Side-chain replacements in an antibody against a Rhodobacterales aldolase

Our target is 2,4-dihydroxyhept-2-ene-1,7-dioic acid aldolase from Rhodobacterales, or possibly one domain of it: MLTASAYLETANGSKYLQQLCKHFAHKVPVEYDATSAKAAMPAGPATMQADENGLHMVVTAEDDATMKRAKFVFEDHLKKFAFREPFDSLDWTDGTAGEAAA

Our starting binder is an antibody Fv: VH: EVQLVQSGAEVKKPGASVKVSCKASGYTFTRHIMHWVRQAPGQGLEWIGGIVPRYGDAKYRQKFQGRVTMTADTSTSTVYMELSSLRSEDTAVYYCARISYIRLRGYYVVVIDVWGQGTLVTVSS VL: DVQVTQSPSSLSASVGDRVTITCRSSQSLIDYFFWTSLSWYLHKPGKAPQLLIYEASNRASGVPDRFSGSGSGTDFTLTISSLQPEDFATYYCMQDYDDPYTFGQGTKVEIK

Structure prediction before any mutation:
Amino acid sequence: MLTASAYLETANGSKYLQQLCKHFAHKVPVEYDATSAKAAMPAGPATMQADENGLHMVVTAEDDATMKRAKFVFEDHLKKFAFREPFDSLDWTDGTAGEAAA
Amino acid sequence: EVQLVQSGAEVKKPGASVKVSCKASGYTFTRHIMHWVRQAPGQGLEWIGGIVPRYGDAKYRQKFQGRVTMTADTSTSTVYMELSSLRSEDTAVYYCARISYIRLRGYYVVVIDVWGQGTLVTVSS
Amino acid sequence: DVQVTQSPSSLSASVGDRVTITCRSSQSLIDYFFWTSLSWYLHKPGKAPQLLIYEASNRASGVPDRFSGSGSGTDFTLTISSLQPEDFATYYCMQDYDDPYTFGQGTKVEIK
């Protein structure tokens, strides 16, 4: 299981987390509150953590092609919600299996 | 075994409301979205809407907006669909249908895999 | 709304025949987030619909090998390689690319 993480610096981390989760909950199982989320995304389990400085996102997938799609799903939807704070792309860091399993 | 058991057939007059129940068993109720789909006589399948049972959040097809309400009771693992201001064209078999996740080459695909037996709602004067 | 249209609306066939049903989407169903968001269902009156094919080409558990799906983008095909007596039913394609989810109008396969 491959892992990748990204962090968006924003004062609106909790707002974006909840918008993403509300949208995803109509397609996949999601558990969330104002600061944390766990979603059973098609590519693999994903998590989010919001703090006062931004939004941390972790995605998983079994191969590189699926990982590209997992990243794109979060990136594309977040761009739509963050229309007042546009960004070109998220800066994804490929992680270790240990980080995904936590 | 996964099962969706719906309430029995209903006969209603125009302008009335109907509430159909769908009791789920054999799986974790709050982990699966529930859809409602109907089939009017001589017609195809028509999606009405869906509900996320964990949060009670529902979305409806626009033509039903304002006339349909979907609710979930997690304590009884039951989803309800209420359709108001009934007309003759609402005569149909109503199905609840579970969204499921199938693993495909390390990838999950979303499908409707289990359907209730259907509930006939007849609207006649 | 994304629409899917089936062809033909009905057909007559004999046991052992090869049957082909097509489904055309008003837009591409290739989802950046998911595979192809098209599925096929079998429905007999008085019974619940049954999932046959998901993600355009994958047979659901317990579905016989005679059922196959193909296509991508906007044009999809369900094939029954050798029609059996239990296969006389109405078949639906469905898209779940975006809400509202929509079904094709159905294809009734009748005994000749």

The site centres on target residues A25 to Y32, where a helix runs through a loop into a strand. The heavy chain covers this stretch and reaches target P42 and E62, while the light chain meets target K27, F72 and V73. Numbering is sequential along each chain, and binder residues are always labelled heavy or light. Every structure and binding outcome here comes from computation rather than experiment.

We begin with heavy D57W, heavy Y107V and light F33L. With these in place, predicted binding falls. Heavy D57 hydrogen-bonds to target H26, and the two original rings rest on target P42 and V73. Losing any of these could matter, but the candidate cannot be placed reliably, so its contacts are unknown.

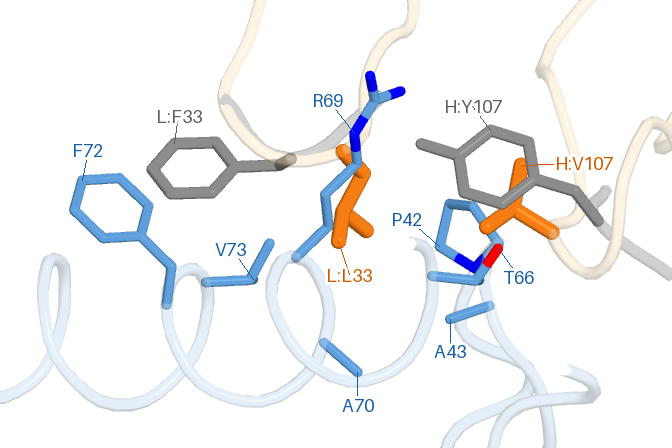
Light F33L and heavy Y107V are laid onto the starting pose near target P42, F72 and V73, with old side chains gray, new ones orange and target residues blue. Each close-up shows one of several predicted models, with close polar atoms joined by dashes; the text follows the consensus of the predictions, so the two can differ.

Next comes heavy Y108P alone. Set against the start, this candidate is predicted to bind more weakly. Heavy Y108 lies against target P42, and their backbones share a hydrogen bond. Proline has no backbone NH to donate, a plausible cause, although the new pose is uncertain.

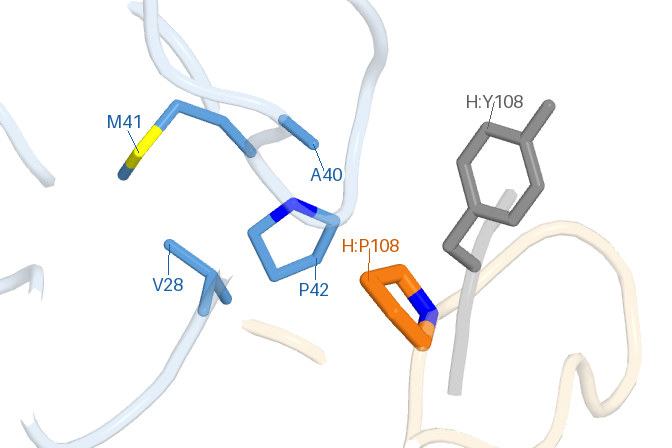
Heavy Y108P is shown with target V28, A40, M41 and P42.

Now take heavy I33W, heavy R54K and heavy Y108V. Computed affinity stands below that of the start. Tryptophan may crowd target H26 and K27, lysine may pair differently with target E31, and valine offers target P42 less surface. Without a dependable pose, these remain guesses.

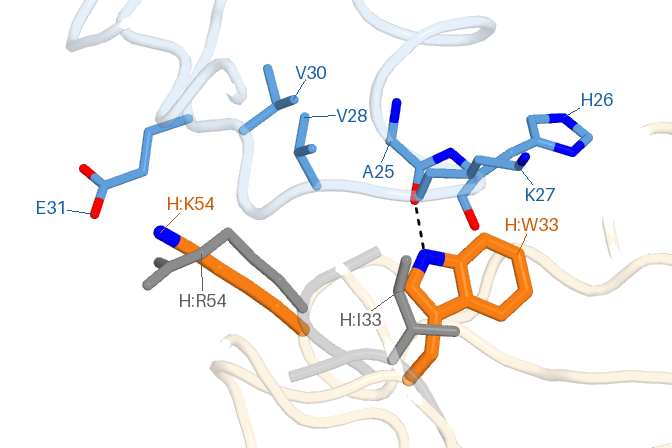
Heavy I33W and heavy R54K are shown with target H26, K27 and E31.

The next candidate combines heavy R31Y, heavy Y55F and heavy Y108H. Together they make the antibody a poorer predicted binder. Heavy R31 only grazes target P29, whereas heavy Y55 hydrogen-bonds to the backbone of target V30 and Y32, and heavy Y108 covers target P42. The missing hydroxyl at heavy 55 is one suspect, but again the pose is unresolved.

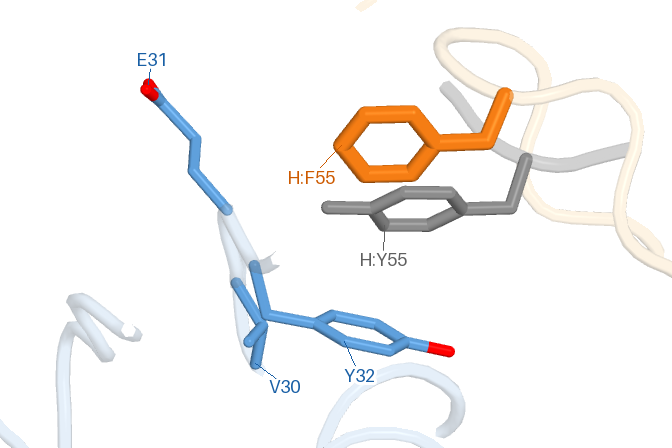
Heavy Y55F is shown with target V30, E31 and Y32.

Consider heavy I33Y, heavy R54D and light W35L. This candidate is expected to engage the target less strongly than the start. No trustworthy structure emerges, but aspartate may repel target E31, the arginine's salt-bridge partner, and tyrosine may be too bulky beside target H26. Light W35 has no stable contact to lose.

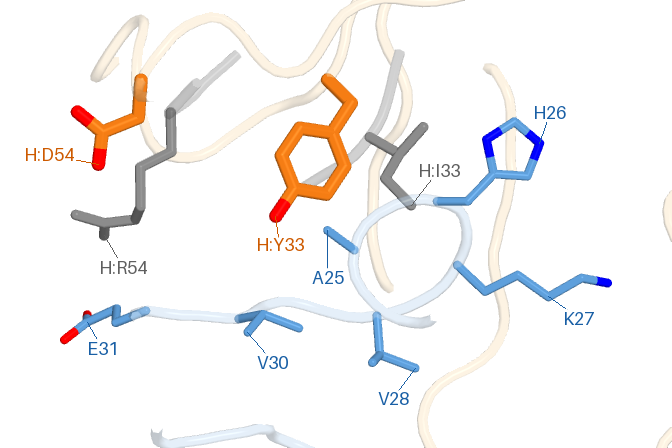
Heavy I33Y and heavy R54D are shown with target H26, K27 and E31.

We turn to heavy I33V, heavy R105S and light W35L. With these in place, predicted binding rises sharply. The smaller valine stays on target H26 and lets go of target K27. Serine gives up a marginal contact with target E62, and light 35 still has no lasting partner. Elsewhere, heavy R31 settles onto target P29 and heavy Y107 leaves target P42. Less bulk may let the loops seat better, though the contacts do not explain so large a gain. All three replacements carry forward.

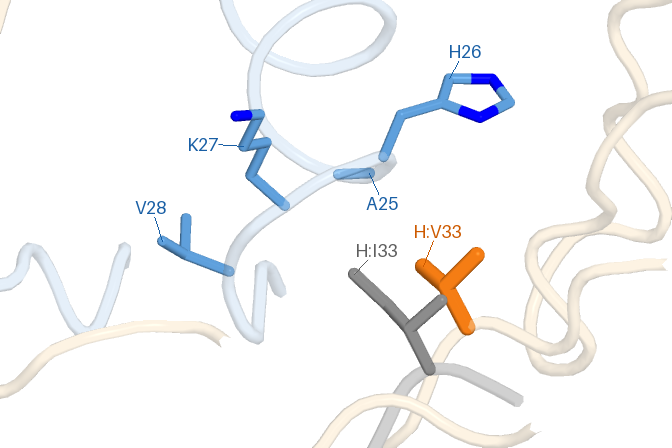
Heavy I33V is shown with target A25, H26, K27 and V28.

On that background comes heavy I99L. Compared with the best design so far, the candidate is predicted to bind tighter. Isoleucine only brushes target K27, while leucine packs against it, and heavy Y101 gains hydrogen bonds to the backbone of target A40 and M41. Moving the side chain's branch outward probably suits the lysine's long hydrocarbon stem. We keep this replacement.

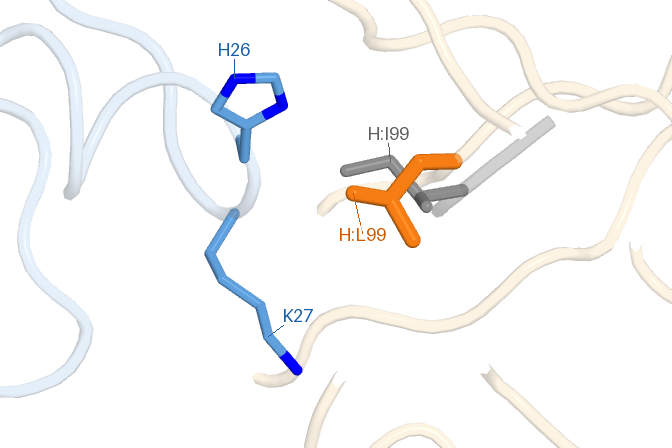
Heavy I99L is shown with target H26 and K27.

Next are heavy R31K, heavy V52T and heavy G106S. Modelled affinity stands below that of the best design so far. Lysine still meets target P29, threonine still meets target A25 and H26, and serine rests on target E62. However, heavy Y101 loses its bonds to target A40 and M41 as heavy Y108 takes over at target A40. These exchanges reveal no single cause.

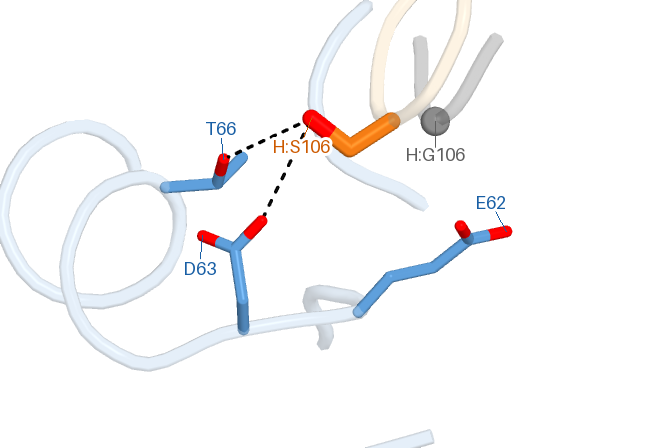
Heavy G106S is shown with target E62, D63 and T66.

Now we have heavy Y55R, light F33L and light Y101D. These make the antibody a far worse predicted binder. Light F33 nestles among target K27, V28, M41, P42 and V73, but leucine reaches only target V73, suggesting that this surface needs the broad ring. The arginine retains a bond to the backbone of target Y32, and the aspartate gains a salt bridge with target K27. Yet the pose shifts, and heavy D57 loses its bond to target H26, so blame may be shared.

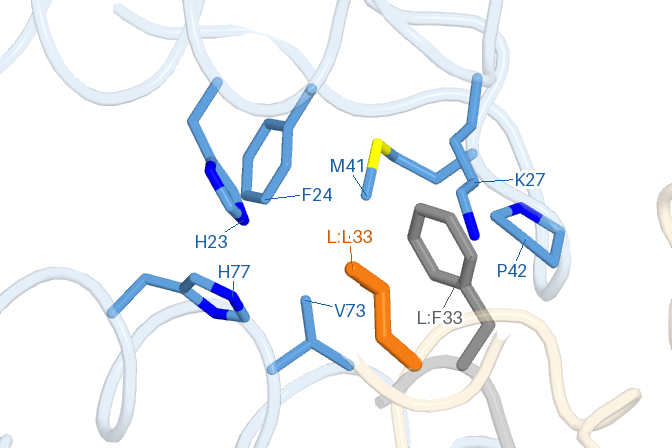
Light F33L is shown with target K27, M41, P42 and V73.

Then comes heavy G106Y by itself. With it in place, predicted binding stays about level. Glycine skims target A43 and E62, while tyrosine lies against target E62 and D63. An aromatic ring may earn little on this acidic patch, and we stay with glycine.

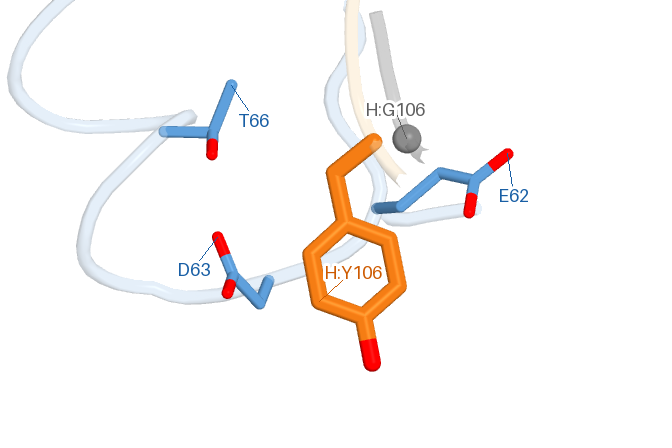
Heavy G106Y is shown with target E62, D63 and T66.

Heavy Y55F and light Y32F each remove a hydroxyl. Against the best design so far, this pair is predicted to bind far more weakly. Both rings still pack, the heavy one on target V30 and Y32, the light one on target H23, F24 and H77. What disappears is hydrogen bonding, to the backbone of target Y32 and to target H23 respectively. We can infer that at least one hydroxyl matters greatly.

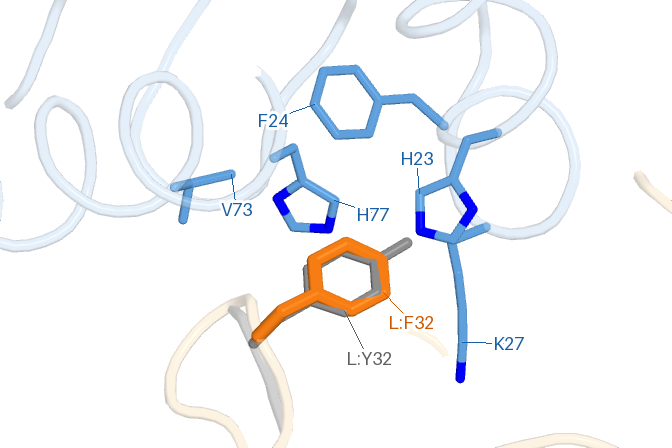
Light Y32F is shown with target H23, F24 and H77.

Another pair is heavy Y101L and light Y97K. Computed affinity stands above that of the best design so far. Leucine preserves the hydrophobic contact with target V28 and P29 but gives up the bonds to target A40 and M41. Light 97 remains at the fringe of target K27, and heavy D57 loses its bond to target H26. The contacts leave this gain unexplained. Both replacements carry forward.

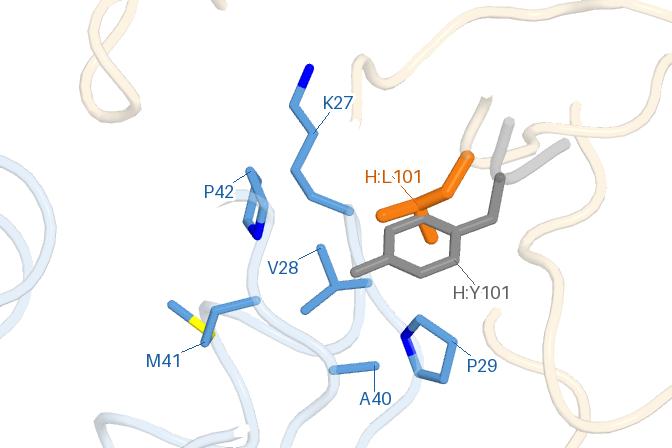
Heavy Y101L is shown with target V28, P29, A40 and M41.

Now consider heavy V33S and heavy R54W. This candidate is expected to engage the target less strongly than the best design so far. Serine adds a hydrogen bond to the backbone of target H26, and heavy D57 bonds to that histidine again. Tryptophan, however, finds no stable partner, and losing the salt bridge to target E31 may outweigh those additions.

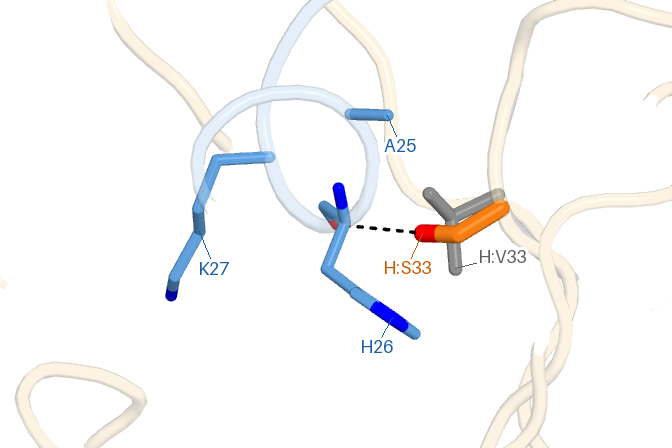
Heavy V33S is shown with target A25, H26 and K27.

We move to heavy A58G, heavy R103N and light F34R. Together they make predicted binding much worse. Heavy 58 stays peripheral to target H26, while asparagine drops the salt bridge to target E62. Light F34 lies on target R69 and F72, whereas arginine keeps only the former and brings two positive charges together, probably at a cost. Light Y32 also loses hold of target H23.

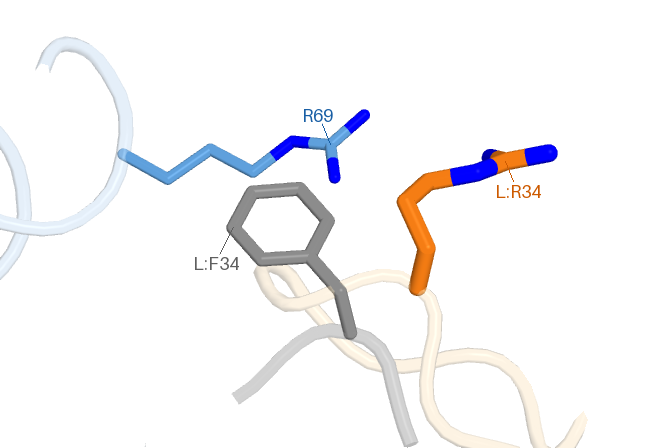
Light F34R is shown beside target R69, with the earlier binder laid onto the new pose.

Take heavy Y55E, heavy R103G and light F34T. With these in place, predicted binding falls. Glutamate touches target Y32 without bonding to its backbone, and glycine cannot pair with target E62. Threonine hydrogen-bonds to target R69 but leaves target F72. The new bond apparently cannot cover the combined losses.

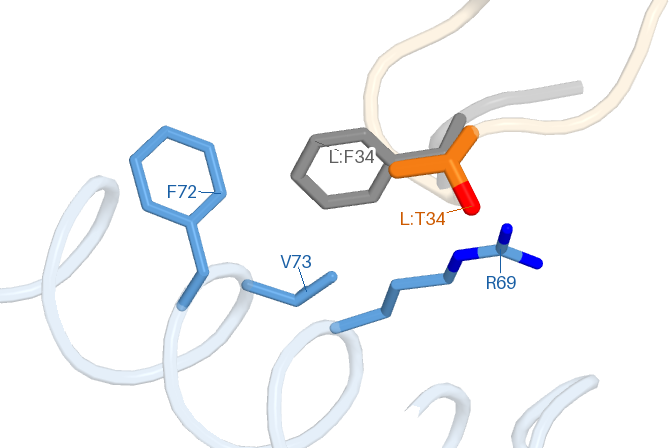
Light F34T is shown with target R69, F72 and V73.

The best design overall carries heavy I33V, heavy I99L, heavy Y101L, heavy R105S, light W35L and light Y97K. Its interface is confidently modelled, and it is predicted to bind far better than the start.

Here is its sequence: VH: EVQLVQSGAEVKKPGASVKVSCKASGYTFTRHVMHWVRQAPGQGLEWIGGIVPRYGDAKYRQKFQGRVTMTADTSTSTVYMELSSLRSEDTAVYYCARLSLIRLSGYYVVVIDVWGQGTLVTVSS VL: DVQVTQSPSSLSASVGDRVTITCRSSQSLIDYFFLTSLSWYLHKPGKAPQLLIYEASNRASGVPDRFSGSGSGTDFTLTISSLQPEDFATYYCMQDKDDPYTFGQGTKVEIK

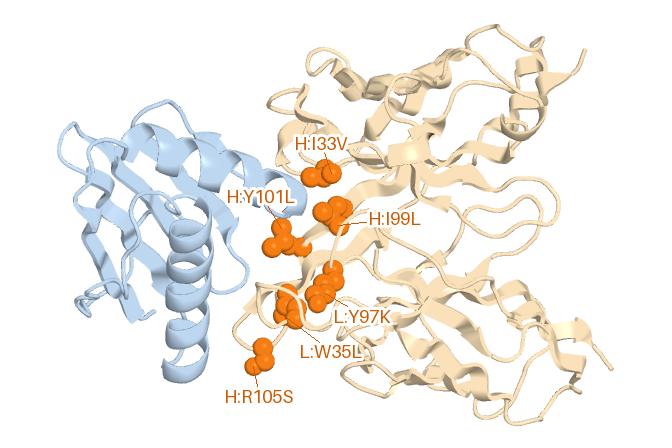
The final complex shows the target in pale blue and the binder in pale orange, with side chains that differ from the start as orange spheres.

So what does this target want? Along target H26 to P29, the predictions favor modest aliphatic side chains: valine at heavy 33 and leucine at heavy 99 and heavy 101, though only the gain at heavy 99 is isolated. Around these, they favor tyrosines that both pack and hydrogen-bond at heavy 55 and light 32, and phenylalanines at light 33 and light 34. They also favor arginines at heavy 54 and heavy 103, facing target E31 and E62, and an intact backbone bond from heavy Y108 to target P42.

The predictions argue against proline at heavy 108. More tentatively, because these replacements come in groups, they argue against large rings at heavy 33, a smaller side chain at light 33, stripping the hydroxyls from heavy Y55 and light Y32, and placing like charges beside target E31 or R69.